The target, a DUF2808 domain-containing protein from Okeania, poses a problem of mixed chemistry. Its surface sets aromatic rings among charged and polar groups, so a binder must cover greasy patches without stranding a charge. The binder here is a 63-residue minibinder with two helices. All structures and binding effects below are model predictions, not experimental findings.

Target (possibly one domain of the protein): MKKFALITTLLITSSLIIYPKEVLSQNAPTYVPGYWQPEAQAADSKQPIILKILNQTGKALNYNLIPEVERILPAGRSKNIRVDLQSIPDGYGTVNIYNHSLLTYEYSAEGNTVTVRVKPGSEATDHKSVYISPTGRVYSF

Starting binder: SKKNELKYKLRDSFIRIFYKTFKKIAKEAGGSLTEEELDNLVSKAMNPVSKIIEELVDKIFSQ

Computed backbone of the complex, before any changes:
Amino acid sequence: MKKFALITTLLITSSLIIYPKEVLSQNAPTYVPGYWQPEAQAADSKQPIILKILNQTGKALNYNLIPEVERILPAGRSKNIRVDLQSIPDGYGTVNIYNHSLLTYEYSAEGNTVTVRVKPGSEATDHKSVYISPTGRVYSF
Amino acid sequence: SKKNELKYKLRDSFIRIFYKTFKKIAKEAGGSLTEEELDNLVSKAMNPVSKIIEELVDKIFSQ
Repeated sequence: MKKFALITTLLITSSLIIYPKEVLSQNAPTYVPGYWQPEAQAADSKQPIILKILNQTGKALNYNLIPEVERILPAGRSKNIRVDLQSIPDGYGTVNIYNHSLLTYEYSAEGNTVTVRVKPGSEATDHKSVYISPTGRVYSF
Repeated sequence: SKKNELKYKLRDSFIRIFYKTFKKIAKEAGGSLTEEELDNLVSKAMNPVSKIIEELVDKIFSQ
């Protein structure tokens, strides 16, 4: 019987629980062949979703939760947008995040907080908005 | 770019049309869709539509 192997397994498992478990459980979009693939999933679409925008483009961004007025997010700053799907008439949300540059979006999720890191992009990866479906699936446009 | 703006406007338009139309058709047929069923139908519809939008816009703006 190898007590060292058991202790090593327990330590590795504990480390994974602290870091990747939270990220993996919230970042794992539902994949179904033949469907538009979400980038992230909010944990509970019946509660407010926080979209955290991280501006990593080095330039200002325009953003808004449609139909709210556009605001500016300065370079290097972040902003939390409250998306309460229960309060939206159509039951889904669209958040514009753009400027005059090409942009790419990278997502992570923990609980009902979905983080979108906005970085310089290319024509192939360019995005201008985020779609949040009635069940909390998050897609890039 | 104008190319990417057209892509995003078309995608948003189709999402809006699909949600509205699927809800309406289900109601007219005497039933209803759960939120999960509606989401799945719109996601199913948007997969080929997104691909067609990409191809069409790429052809229009090819240089």

Every change is made to the binder and compared with the running best, initially this starting design.

## Round 1: Asn47His

Binder Asn47, in helix 2, hydrogen-bonds to the backbone of target Gly34 and lies against Tyr35 and Trp36. What is the expected affinity change for Asn47His?

Result: A decrease. The variant has no reliable pose, but a bulkier ring may fit poorly where a small amide meets the target backbone.

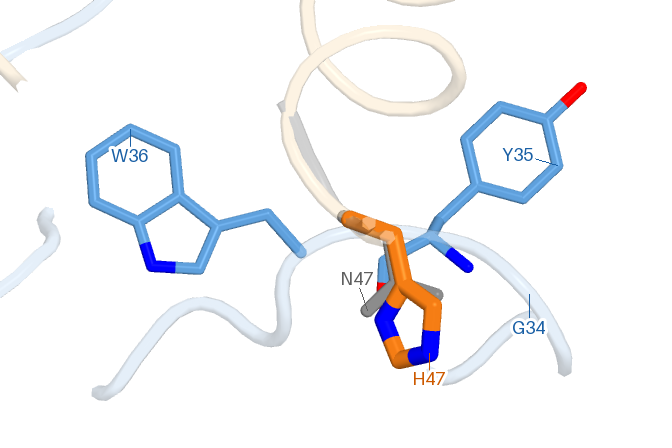
Asn47His overlaid on the earlier pose near target Gly34, Tyr35 and Trp36, with the old side chain gray, the new one orange and target residues blue. The close-ups each come from a single predicted structure, whose polar contacts are dashed; the description keeps to bonds found in a majority of the models.

## Round 2: Asp39Asn/Asn40His

In helix 2, Asp39 hydrogen-bonds to target Ser133 and Thr135, and Asn40 to target Arg137. How is Asp39Asn/Asn40His predicted to compare with the running best?

Result: Likely comparable, so it is not kept. The binder sits differently, with Asn39 against target Tyr139 and His40 against Trp36. New packing may offset the lost hydrogen bonds.

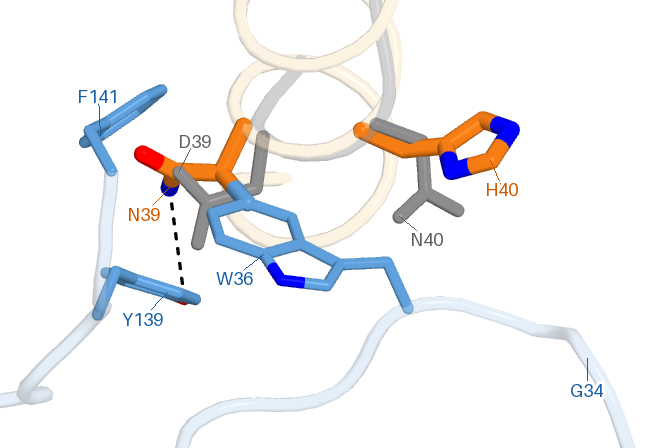
Asp39Asn/Asn40His near target Trp36 and Tyr139, with the old binder overlaid on the new pose.

## Round 3: Asn4Arg

Asn4, early in helix 1, hydrogen-bonds to target Asp126. Would Asn4Arg strengthen predicted binding?

Result: No, it would stay about the same, and Asn4 remains. Arginine forms a salt bridge with target Asp126 and reaches the backbone of Asn99, Ser101 and His127. Ordering and desolvating this flexible side chain may cost what those bonds earn.

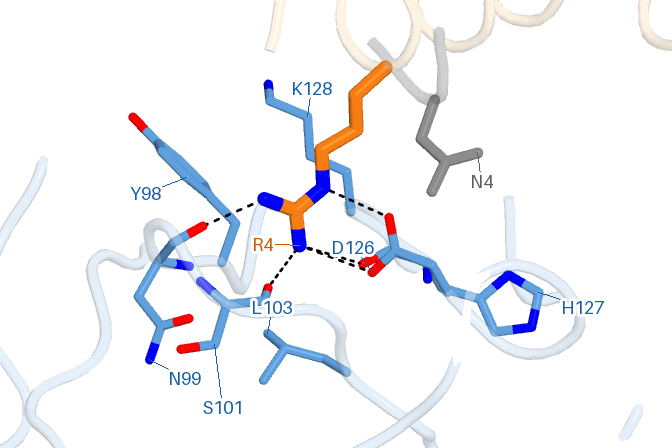
Asn4Arg near target Asn99, Ser101, Asp126 and His127.

## Round 4: Asp12Gln

Asp12, in helix 1, only grazes target Thr94 and Phe141. Is Asp12Gln a predicted upgrade?

Result: Yes, and it becomes the running best. The pose shifts and Gln12 rests against target Phe141. A longer, neutral side chain probably suits that ring better than a carboxylate does.

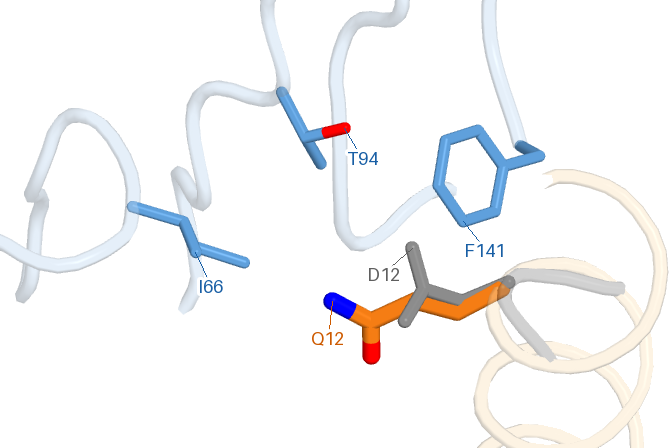
Asp12Gln near target Thr94 and Phe141, with the old binder overlaid on the new pose.

## Round 5: Arg11Phe

Neighbouring Arg11 leans on target Phe141. What affinity change is expected from Arg11Phe?

Result: A large increase, and the change is carried forward. Phe11 touches both Trp36 and Phe141 of the target. Replacing a charge with a ring that spans these aromatics likely buries more nonpolar surface.

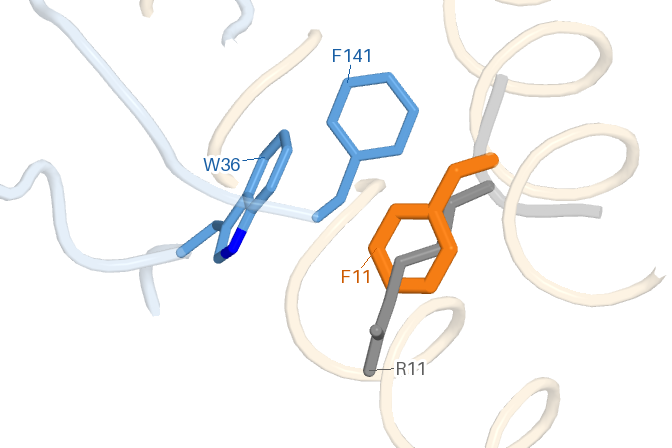
Arg11Phe beside target Trp36 and Phe141.

## Round 6: Tyr8Phe/Ser43Glu

Tyr8, in helix 1, contacts target Asn96, Ser129 and Phe141. Ser43, in helix 2, shares a backbone hydrogen bond with target Trp36. What is the binding forecast for Tyr8Phe/Ser43Glu?

Result: Likely improved, and both are kept. In a shifted pose, Phe8 reaches target Ile66, while Glu43 forms a salt bridge with Arg137 and a hydrogen bond with Tyr139. Both pairings make chemical sense, but the credit cannot be divided.

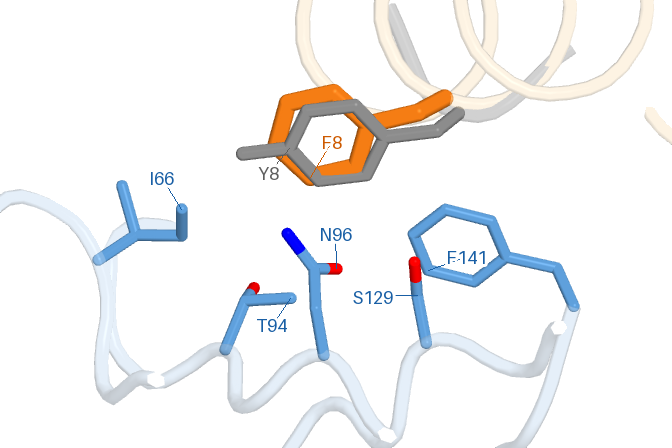
Tyr8Phe near target Ile66, Asn96 and Phe141, with the old binder overlaid on the new pose.

## Round 7: Lys23Tyr/Glu43Tyr

Lys23, in helix 1, pairs with target Asp90, as Glu43 does with target Arg137. Would Lys23Tyr/Glu43Tyr tighten modelled binding?

Result: No, it would weaken sharply, and no trustworthy pose emerges. Tyrosine can replace neither salt bridge, a plausible cause, though either change could dominate.

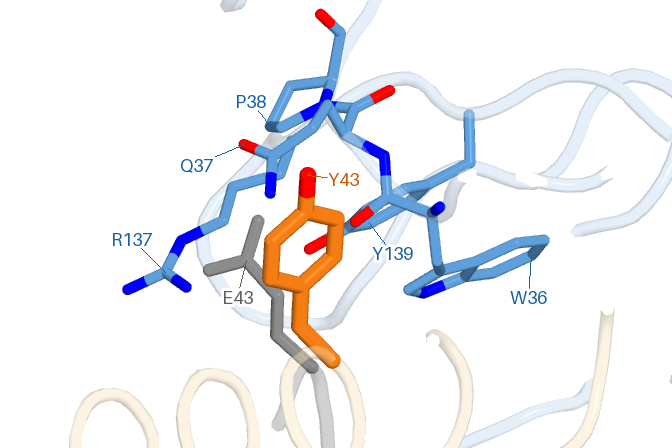
Glu43Tyr overlaid on the earlier pose near target Trp36, Arg137 and Tyr139.

## Round 8: Phe8Ser/Tyr19Met/Ala29Val

Phe8 sits against target Ile66, Asn96 and Phe141. Along the same helix, Tyr19 hydrogen-bonds to target Tyr131, and Ala29 has no lasting contact. Is Phe8Ser/Tyr19Met/Ala29Val an upgrade in the model?

Result: No, a major downgrade. The pose moves, and Ser8 bonds to target Ser129 but leaves Ile66 and Phe141. Met19 touches target Tyr92 and Pro134 without the Tyr131 bond, and Val29 stays unengaged. Losing both rings probably outweighs the new polar contacts.

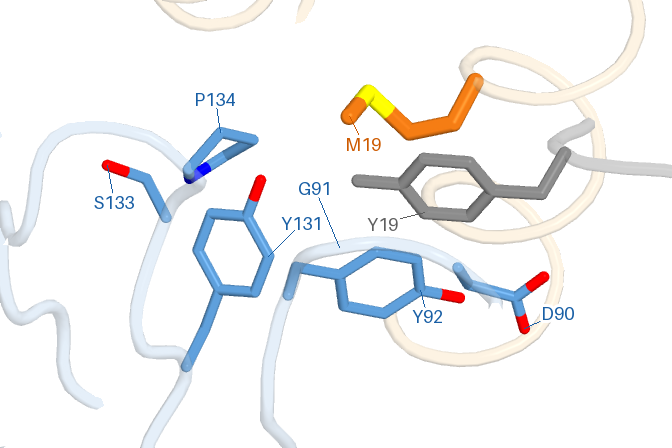
Tyr19Met near target Tyr92, Tyr131 and Pro134.

## Round 9: Phe11Leu/Glu36Trp/Glu37Asp

Phe11 spans target Trp36 and Phe141. In helix 2, Glu36 pairs with target Arg137, while Glu37 has no steady partner. What should Phe11Leu/Glu36Trp/Glu37Asp do to predicted affinity?

Result: Lower it greatly. The binder shifts, and Leu11 retains only target Phe141. The binder's new Trp36 trades a salt bridge for contact with target Thr135, and Asp37 brushes target Leu24 and Gln26. Either the lost aromatic contact or the lost charge pair could be responsible.

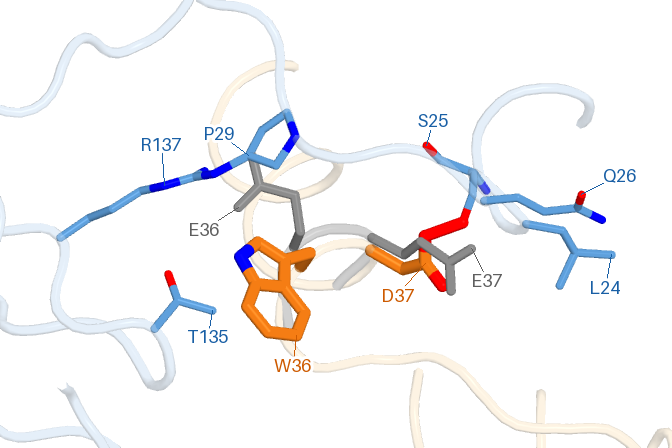
Glu36Trp/Glu37Asp near target Leu24, Gln26, Thr135 and Arg137, with the old binder overlaid on the new pose.

## Round 10: Phe8Val/Arg16Tyr/Leu41Pro

Phe8 contacts target Ile66, Asn96 and Phe141, and Arg16, also in helix 1, hydrogen-bonds to the backbone of target Gly91. Leu41, in helix 2, makes no consistent contact. How is Phe8Val/Arg16Tyr/Leu41Pro expected to fare?

Result: Likely much impaired. In an altered pose, Val8 loses target Asn96, Tyr16 touches only Tyr92, and Pro41 meets Leu24. Proline may distort helix 2, although the other changes also remove contacts.

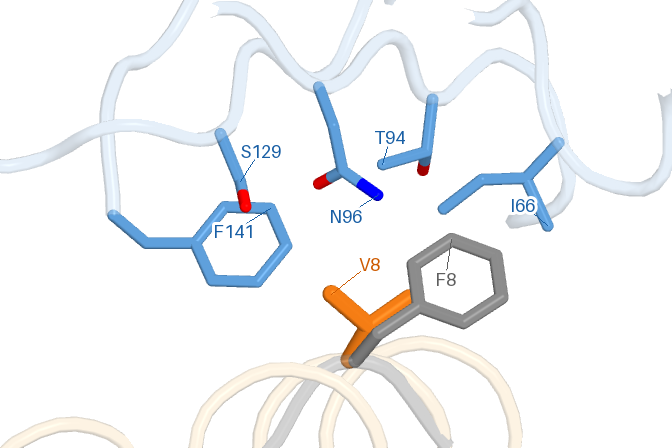
Phe8Val near target Ile66, Asn96 and Phe141, with the old binder overlaid on the new pose.

## Round 11: Ala29Met/Lys51Arg/Glu54Ala

Ala29 in helix 1, and Lys51 and Glu54 in helix 2, all lack steady target contacts. Would Ala29Met/Lys51Arg/Glu54Ala make predicted binding stronger?

Result: No, far weaker. Only Arg51 reaches the target, skimming Tyr31 and Val32. The pose shifts and helix 1 loses hydrogen bonds to target Thr94 and Gly91, but the local contacts do not explain why.

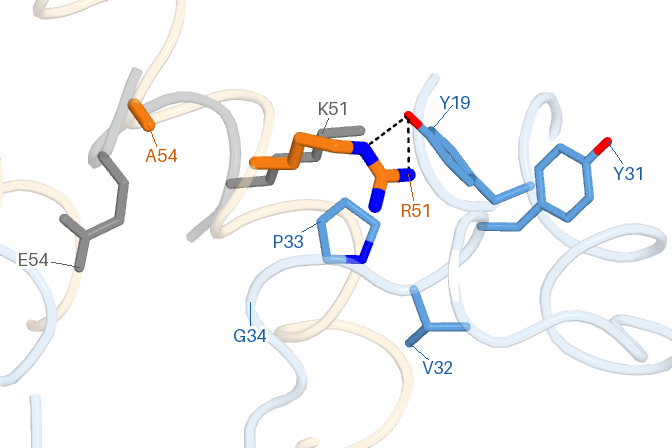
Lys51Arg/Glu54Ala near target Tyr31 and Val32.

## Round 12: Glu43Arg

Glu43 engages target Arg137 and Tyr139 and rests against Trp36. Is Glu43Arg a computed upgrade?

Result: No, a steep downgrade, with no dependable pose. Reversing the charge likely turns attraction to target Arg137 into repulsion. This fits round 7, where tyrosine also removed the acid.

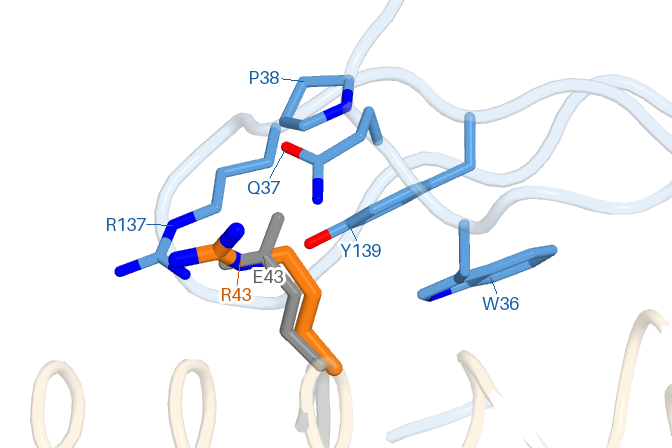
Glu43Arg overlaid on the earlier pose near target Trp36, Arg137 and Tyr139.

## Round 13: Phe8Glu/Ile15Met/Glu54Asp

Phe8 lies against target Ile66 and Phe141, and Ile15, in the same helix, against target Trp36, Gly91 and Tyr131. Glu54 has no regular partner. What is the expected affinity change for Phe8Glu/Ile15Met/Glu54Asp?

Result: A large decrease, and the binder cannot be placed with confidence. Putting a charge against nonpolar side chains makes Glu8 a suspect, though it is not tested alone.

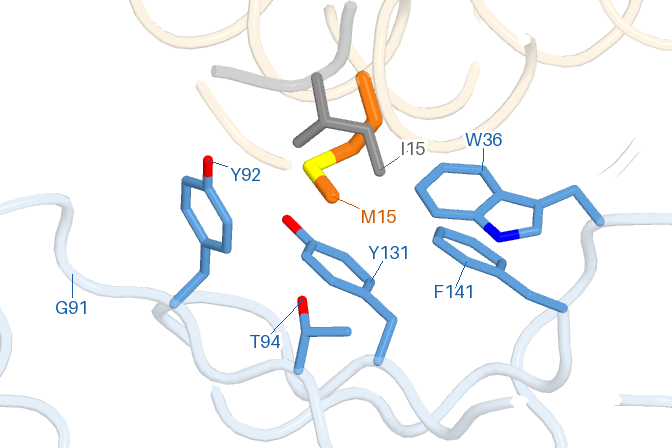
Ile15Met near target Trp36, Gly91 and Tyr131.

## Round 14: Leu41Ile/Ile52Leu/Glu54Asp

Leu41, Ile52 and Glu54, all in helix 2, make no persistent target contact. How does Leu41Ile/Ile52Leu/Glu54Asp compare in predicted binding?

Result: Likely improved, and all three are carried forward. As the pose shifts, Ile41 meets target Leu10, Leu52 grazes Ile18 and Asp54 lies against Tyr35. Binder Asn47 and Lys51 also pick up target Val32. The broader contact may explain the gain, which belongs to the set. Asp54 alone now seems an unlikely explanation for round 13.

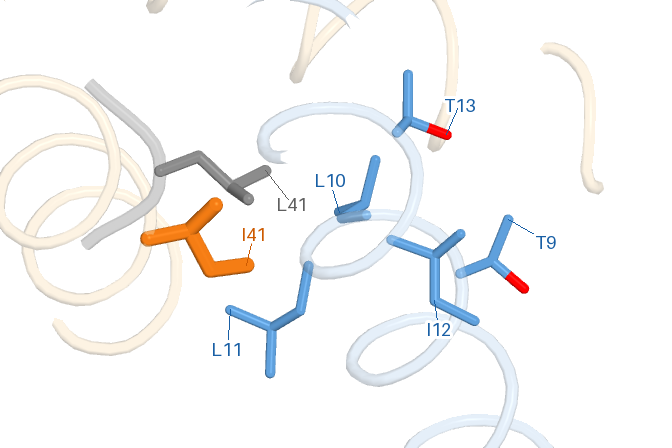
Leu41Ile near target Leu10 and Thr13.

## Round 15: Lys7Leu/Thr34Glu

Lys7, in helix 1, just reaches target Phe141, and Thr34, in the connecting loop, just reaches target Lys3. Would Lys7Leu/Thr34Glu strengthen modelled binding?

Result: No, it would weaken greatly, leaving no credible pose. Such faint original contacts do not account for the drop.

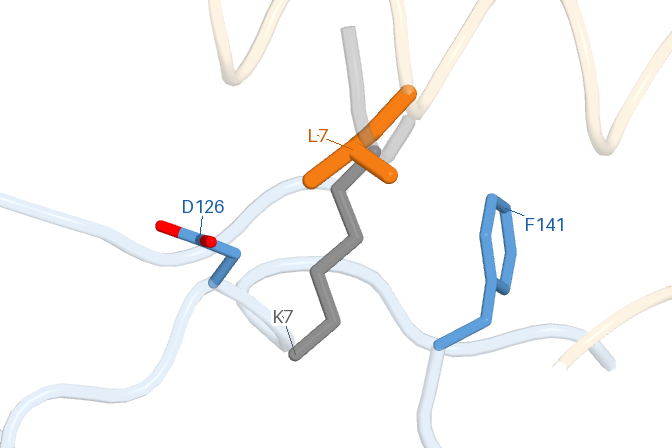
Lys7Leu near target Asp126 and Phe141.

## Round 16: Ser32Thr

Ser32, in the loop, lightly touches target Lys3 and Leu6. Is Ser32Thr a predicted upgrade?

Result: No, more of a sidegrade, so Ser32 stays. Threonine makes the same glancing contacts, and its extra methyl apparently adds little.

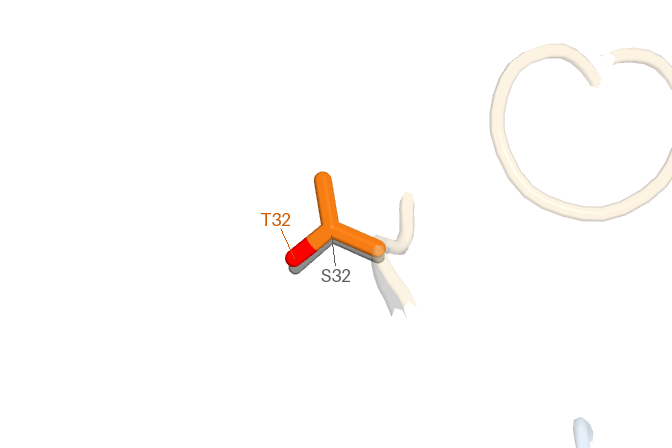
Ser32Thr, with no target residue close enough to be drawn.

## What this target wants

The best design comes from round 14 and carries Tyr8Phe/Arg11Phe/Asp12Gln/Leu41Ile/Ser43Glu/Ile52Leu/Glu54Asp. Its interface is modelled with confidence, and it is predicted to bind far better than the start.

Final binder: SKKNELKFKLFQSFIRIFYKTFKKIAKEAGGSLTEEELDNIVEKAMNPVSKLIDELVDKIFSQ

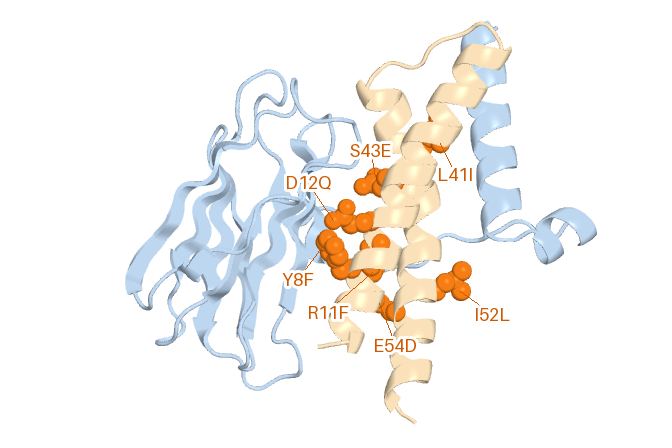
The final complex, with the target pale blue, the binder pale orange and side chains that differ from the start as orange spheres.

The predictions favor a hydrophobic face on helix 1, with Phe8, Phe11 and Ile15 covering the target patch around Trp36, Ile66 and Phe141. Phe11 has the clearest individual support, and neutral glutamine is preferred to aspartate next door at 12. Binder Tyr19 and Lys23 add polar links to target Tyr131 and Asp90, though neither is tested alone.

On helix 2, the predictions favor acids at 36 and especially 43, facing target Arg137, and asparagine over histidine at 47, beside the target backbone. Aliphatic side chains such as binder Ile25, Leu33 and Ile41 meet target Leu10. Extra polar bonds at binder position 4 bring no predicted gain.

The models argue against a positive charge at 43 and, less directly, against small or charged residues at 8 and proline within helix 2. Positions with little target contact also call for care, since changing them can move predicted binding in either direction.